The target is a bacterial pyrimidine/purine nucleoside phosphorylase.

Target sequence: MLTSNEYFDGNVKSIGFATHEPGAESASVGVMAPGEYTFTTGKAEEMSVISGRLRVLLPNTSAWQDFGPDAQFSVPGSSSFQVQVEVATAYLCRYLNI

Starting binder sequence: SNEGLSEEELEERLRELIKEMKEKGDEEAKKAFVKIIERAIEAYKEYSKAAIKVAGEVENQEVANQLQKYASELQTRIKRLERLLKQ

Here is the predicted structure of the unmutated complex.
Amino acid sequence: MLTSNEYFDGNVKSIGFATHEPGAESASVGVMAPGEYTFTTGKAEEMSVISGRLRVLLPNTSAWQDFGPDAQFSVPGSSSFQVQVEVATAYLCRYLNI
Amino acid sequence: SNEGLSEEELEERLRELIKEMKEKGDEEAKKAFVKIIERAIEAYKEYSKAAIKVAGEVENQEVANQLQKYASELQTRIKRLERLLKQ
């Protein structure tokens, strides 16, 4: 079952679905329009960039990091992270059971 | 992930592991390993379907093209894993 989601007044759109993978029961594929966003996490997340580039400030860090295509980063659960997007960026997010 | 192995190298290492388990007669370990690969194939199919759907909804054509390319790459990975399971 694919679930359509919209965030930040439609500037971030995604399709969520169950994966039934060990350690990751769900995921989403989405696109972020240019902009600045703050995301909160319930479960820990593994973010993979498909196209474009995300400038990310991870929790407990003081420096922004750039992630381009095929790059991946993780965010702890019950936390938050900030993202700056200069070009429309497609991503895969896996929601982890850790 | 780019952890220093190409898809071809990973496929060869997986093929060798399956062969070793088969030769040692460890059917329970082989069954568990095959199930992990089957679940990865299923997940890749779902990622591909979602990418195609998002590609049809975005206005930016370059992003849509990259999502279509991503889905195509996943289908190639699925075929390689399916071939591996037929051994």
């Amino acid at each position: 079952m694919l679930t359509s989601n919209e965030y930040f007044d439609g500037n971030v759109k995604s399709i969520g679905f169950a994966t039934h993978e060990p350690g990751a029961e769900s995921a989403s594929v989405g696109v972020m329009a240019p902009g600045e966003y703050t995301f909160t996490t319930g479960k820990a997340e593994e973010m993979s960039v498909i196209s474009g580039r995300l400038r990310v400030l991870l929790p407990n860090t003081s420096a922004w990091q750039d992630f381009g295509p095929d790059a991946q980063f993780s965010v702890p659960g019950s936390s938050s992270f900030q993202v700056q997007v200069e070009v429309a960026t497609a991503y895969l997010c896996r929601y982890l059971n850790i | 992930s780019n952890e220093g192995l190409s898809e071809e190298e990973l496929e060869e290492r997986l093929r060798e592991l399956i062969k070793e388990m088969k030769e040692k007669g460890d059917e329970e370990a082989k069954k568990a390993f095959v199930k992990i690969i089957e679940r990865a194939i299923e997940a890749y199919k779902e990622y591909s379907k979602a990418a195609i759907k998002v590609a049809g909804e975005v206005e930016n054509q370059e992003v849509a093209n990259q999502l279509q390319k991503y889905a195509s790459e996943l289908q190639t990975r699925i075929k390689r894993l399916e071939r591996l399971l037929k051994q």

All structures and binding outcomes described here are computed predictions, not measurements.

## Val63Tyr

Binder Val63 lies in helix 3; its contacts are unknown because the starting design cannot be placed reliably on the target. The predicted effect of Val63Tyr is to weaken binding. The variant's placement is also uncertain, leaving the loss unexplained.

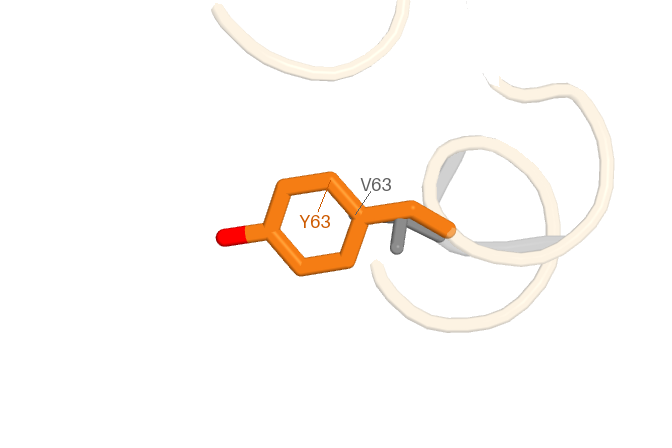
Val63Tyr, with the old side chain gray and the new one orange; target residues, otherwise blue, are too distant to appear. Each close-up shows one of several predicted models, with close polar atoms joined by dashes; the text goes by what most predictions agree on, which may be fewer bonds.

## Ala50Met

The parent, meaning the best design so far, is altered by Ala50Met in helix 2. Its modelled grip on the target loosens. Neither design offers dependable contacts to show why.

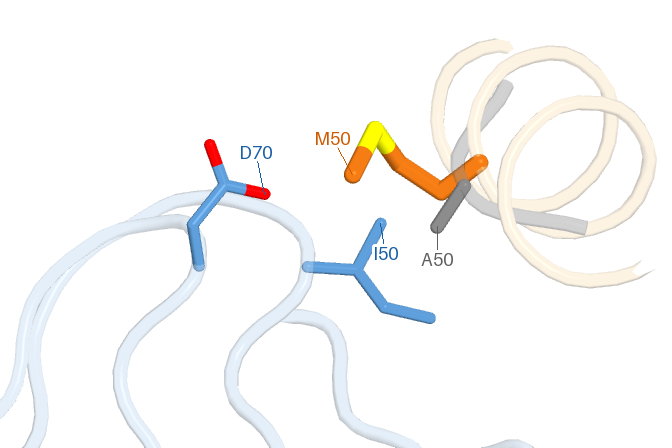
Ala50Met beside target Ile50 and Asp70.

## Leu67Ile

Following Leu67Ile in helix 3, the binder is predicted to bind more weakly. Its position remains unresolved, although β-branched isoleucine may suit the helix less well than leucine.

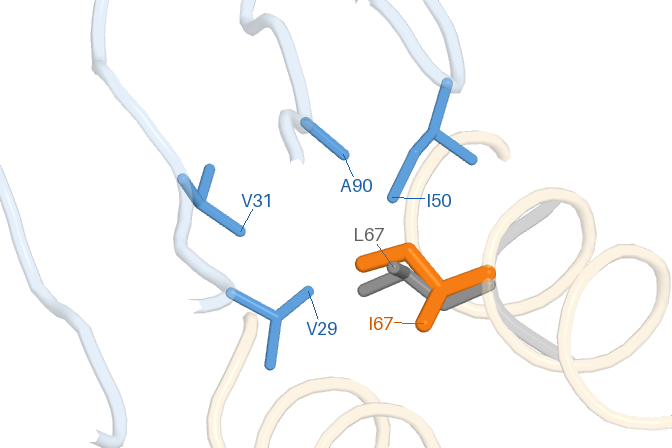
Leu67Ile with target Val29, Val31, Ile50 and Ala90.

## Ala51Ile

Ala51Ile enlarges a small side chain in helix 2. The prediction suggests that it renders the binder less potent than the parent. No trustworthy complex emerges to supply a reason.

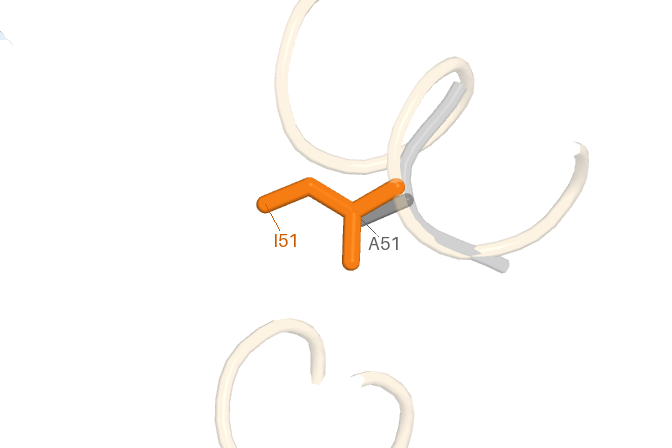
Ala51Ile, with no target residue nearby.

## Ala43Leu

Ala43Leu adds hydrophobic bulk earlier in helix 2. Its computed effect is to weaken binding, and the binding mode stays undefined.

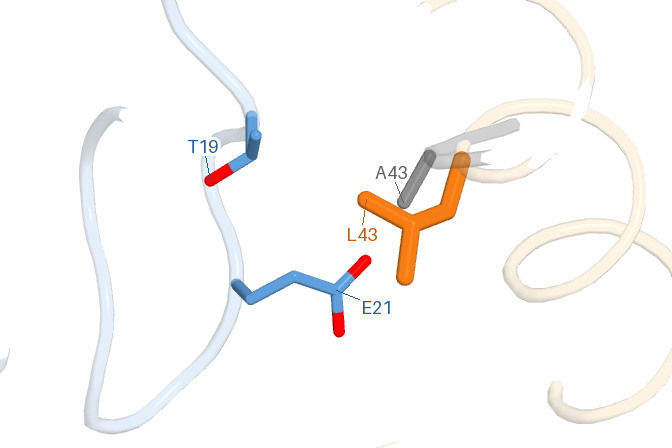
Ala43Leu beside target Thr19 and Glu21.

## Glu46Phe, Glu57Lys and Val58Leu

The binder is altered by Glu46Phe and Glu57Lys in helix 2 and Val58Leu in the following loop. Its predicted hold loosens. The placement is still unreliable, and the three effects cannot be separated.

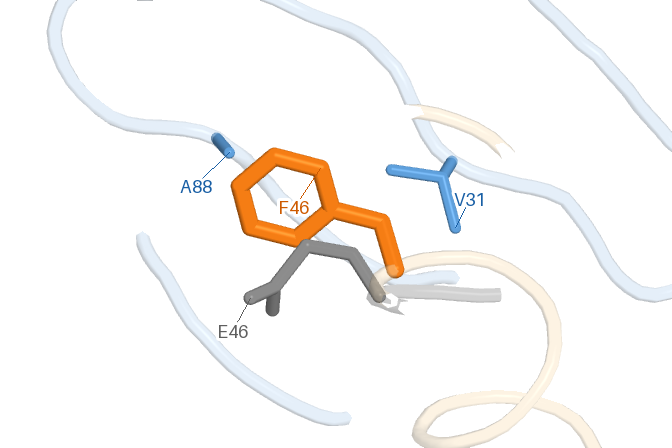
Glu46Phe with target Val31 and Ala88.

## Ala43Thr

Following Ala43Thr in helix 2, the binder is expected to bind more weakly, again without a settled position. Since leucine also loses here, the site may prefer a small residue. The starting design remains the parent.

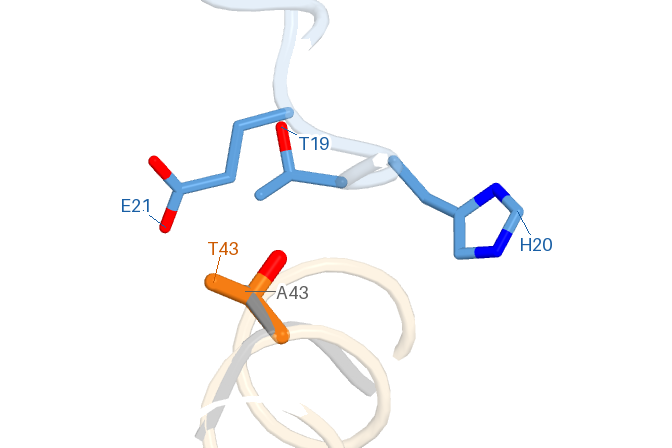
Ala43Thr with target Thr19, His20 and Glu21.

## Glu46Met

Glu46Met replaces an acidic helix 2 residue whose contacts are unknown. It is predicted to render the binder more potent, and the variant becomes the parent. A well-defined complex now appears, with binder Met46 resting against target Phe17. A flexible, nonpolar side chain probably covers this aromatic strand residue better than a carboxylate, which is costly to remove from water. The earlier phenylalanine was also nonpolar, but its companion mutations obscure its effect.

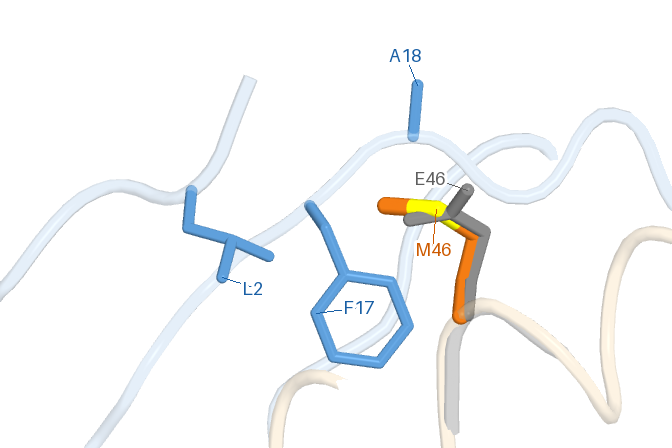
Glu46Met with target Leu2, Phe17 and Ala18.

## Leu5Glu

Binder Leu5 sits in a loop and makes no lasting contact with the target. Leu5Glu leaves predicted binding about as it is and is not retained. Glutamate likewise stays off the interface, which probably explains the tolerance.

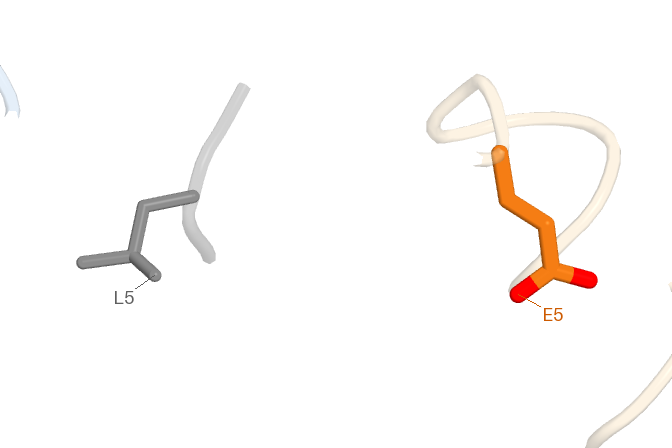
Leu5Glu, with no target residue within range.

## Tyr70His

Binder Tyr70, in helix 3, lies against target Ile50. When the binder is altered by Tyr70His, its modelled grip loosens greatly, and it can no longer be placed with confidence. The smaller, more polar imidazole may cover the isoleucine poorly.

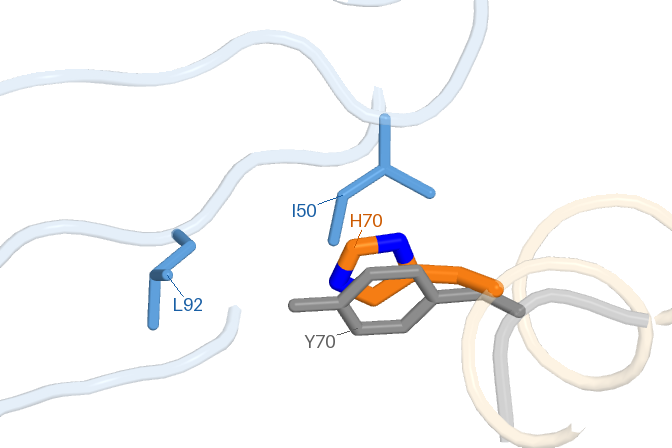
Tyr70His beside target Ile50 and Leu92.

## Arg39Ala, Val63Leu and Tyr70Phe

In the parent, Arg39 of helix 2 touches target Pro22, while in helix 3 Val63 meets target Val31 and Ala88, and Tyr70 meets target Ile50. Following Arg39Ala, Val63Leu and Tyr70Phe, the binder is predicted to bind far more weakly, and its orientation becomes uncertain. Loss of the proline contact, crowding by leucine or removal of the tyrosine hydroxyl could each contribute.

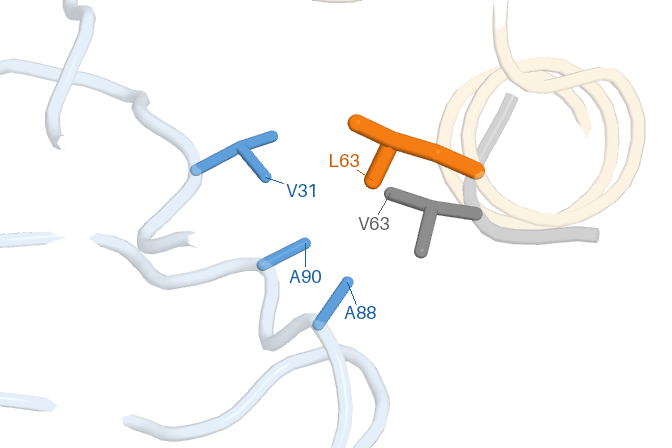
Val63Leu with target Val31, Ala88 and Ala90.

## Glu57Asp

Binder Glu57, at the end of helix 2, only grazes target Ile15. Glu57Asp is expected to leave the binder about as potent as the parent, which is kept. The shorter aspartate has no persistent contact, suggesting that the glancing one contributes little.

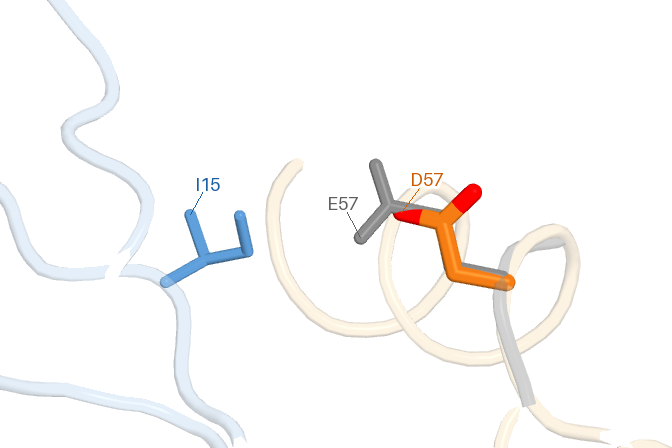
Glu57Asp beside target Ile15.

## Leu10Phe, Glu28Lys and Tyr44Lys

Leu10Phe in helix 1 accompanies Glu28Lys and Tyr44Lys in helix 2, all at positions without stable target contacts. Their joint effect is to strengthen predicted binding greatly, and all three are carried forward.

The new residues do not engage the target either. However, binder Ala43 now meets target Thr19, and binder Tyr47 switches its hydrogen bond from target Glu21 to target Arg94. Altered helix packing might reseat the binder, or added positive charge might suit the acidic target, but no single mutation can be credited.

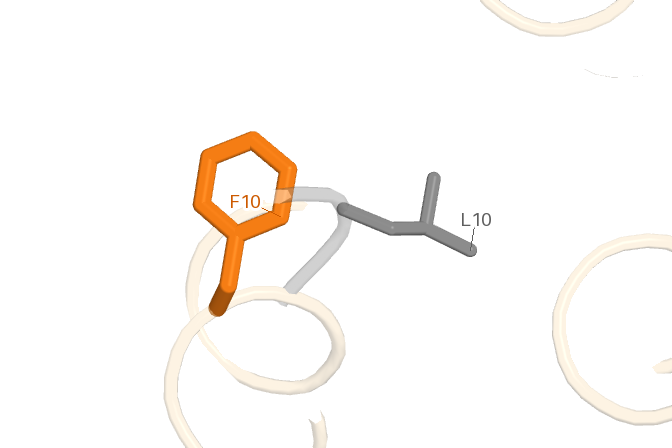
Leu10Phe, with no target residue close enough to show.

## Ala50Arg

Binder Ala50 nestles against target Ile15, Phe17 and Val29. With Ala50Arg, the binder's computed grip becomes much looser, and no reliable complex remains. A hydrophobic hollow that fits a methyl group probably cannot accommodate a long, charged side chain. The earlier loss with methionine is consistent with a size limit.

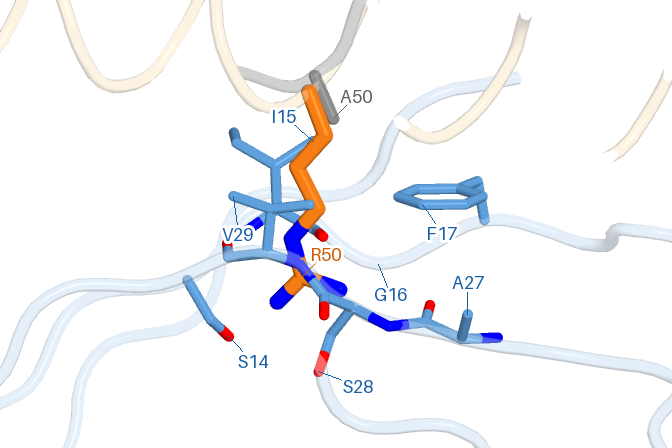
Ala50Arg among target residues including Ile15, Phe17, Ala27 and Val29.

## Gln66Gly

Binder Gln66, in helix 3, contacts target Ser51. Following Gln66Gly, the binder is predicted to bind about as strongly as before, and the parent stands. Glycine merely brushes target Ile50 and Ser51. Elsewhere, binder Tyr47 gains a hydrogen bond to target Glu21, and binder Lys49 and Asn60 reach target Leu2 and Ala88, respectively. These gains may offset the lost side chain, or the glutamine may matter little.

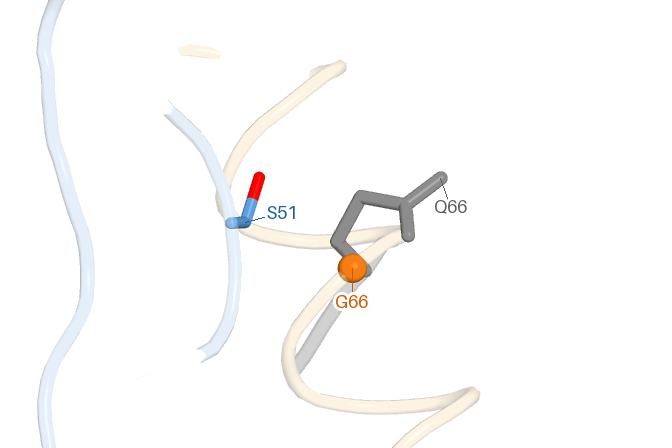
Gln66Gly beside target Ser51.

## Val54Leu

Binder Val54, in helix 2, touches target Ile15 and Val29. Val54Leu is modelled to make the binder more potent, and this variant becomes the parent. Leucine keeps both contacts and extends to target Lys13, Gly30 and Val31, apparently filling space over the strands that valine leaves open. Nearby, binder Lys53 meets target Leu2, and binder Glu57 forms a hydrogen bond to target Ser4 and a backbone hydrogen bond with target Lys13. Binder Leu67 loses touch with target Ile50.

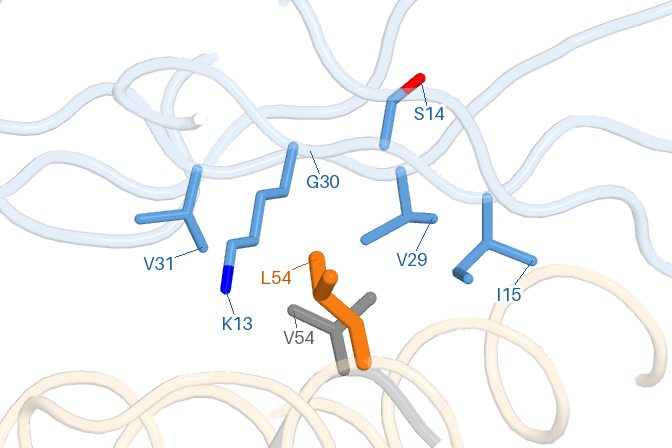
Val54Leu with target Lys13 to Ile15 and Val29 to Val31.

## Leu54Phe

Leu54Phe replaces the leucine spanning target Lys13, Ile15, Val29, Gly30 and Val31. Its predicted effect is to weaken binding sharply. The ring reaches the same residues plus target Ser14, and binder Lys49 meets target Leu2. However, binder Glu57 loses both hydrogen bonds, and binder Val58 parts from target Val31. The bulky ring probably props this end of the helix away from the target, so leucine appears close to the optimal size.

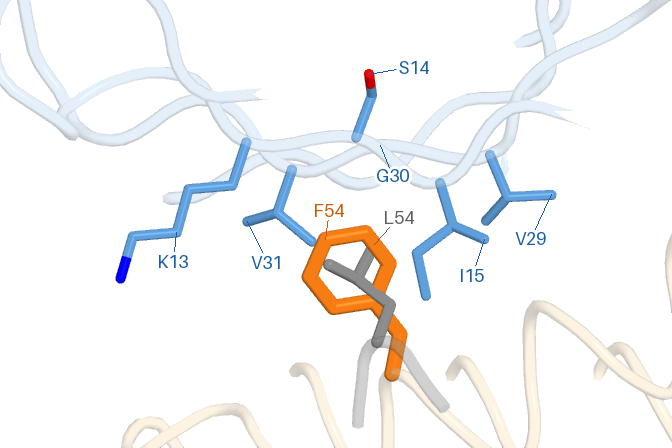
Leu54Phe with target Lys13 to Ile15 and Val29 to Val31.

## Arg39Glu, Met46Ala and Tyr47Asp

Along binder helix 2, Arg39 touches target Pro22, Met46 covers target Phe17, and Tyr47 contacts target Phe17 and Leu92 while hydrogen bonding to target Arg94. The binder is altered by Arg39Glu, Met46Ala and Tyr47Asp. Its modelled hold slackens severely, and its position becomes indeterminate. Stripping nonpolar cover from target Phe17 while adding negative charge is a plausible cause, although the individual effects are not isolated.

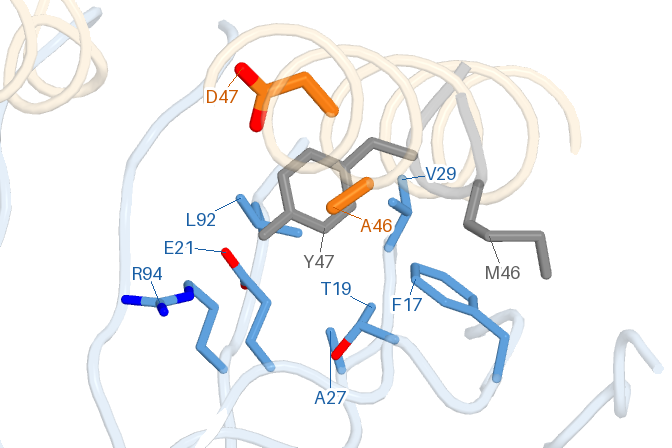
Tyr47Asp and Met46Ala with target residues including Phe17, Leu92 and Arg94.

## The resulting design

The best design carries Leu10Phe, Glu28Lys, Tyr44Lys, Glu46Met and Val54Leu. It has a confidently modelled interface and is predicted to bind far better than the starting design.

Final binder sequence: SNEGLSEEEFEERLRELIKEMKEKGDEKAKKAFVKIIERAIEAKKMYSKAAIKLAGEVENQEVANQLQKYASELQTRIKRLERLLKQ

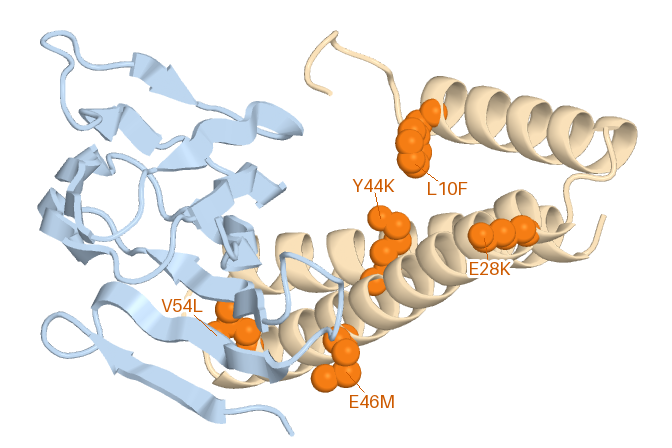
The final complex, with the target pale blue, the binder pale orange and the mutated side chains as orange spheres.

The predictions favor a closely fitted nonpolar face over target Ile15, Phe17, Val29 and Val31. Binder helix 2 supplies most of it through a flexible methionine at 46, a small alanine at 50 and a medium-sized leucine at 54. Binder Tyr47 adds aromatic packing and a hydrogen bond, and binder Glu57 provides hydrogen bonds at the edge. In helix 3, the preferred residues among those tried are Val63 against target Val31 and Ala88, Leu67 against target Ala90, and Tyr70 against target Ile50. Away from the interface, binder Phe10, Lys28 and Lys44 are favored as a group.

The predictions argue against enlarging binder Ala43, Ala50 or Ala51, placing phenylalanine at 54 or histidine at 70, and introducing charge into the nonpolar center of the interface.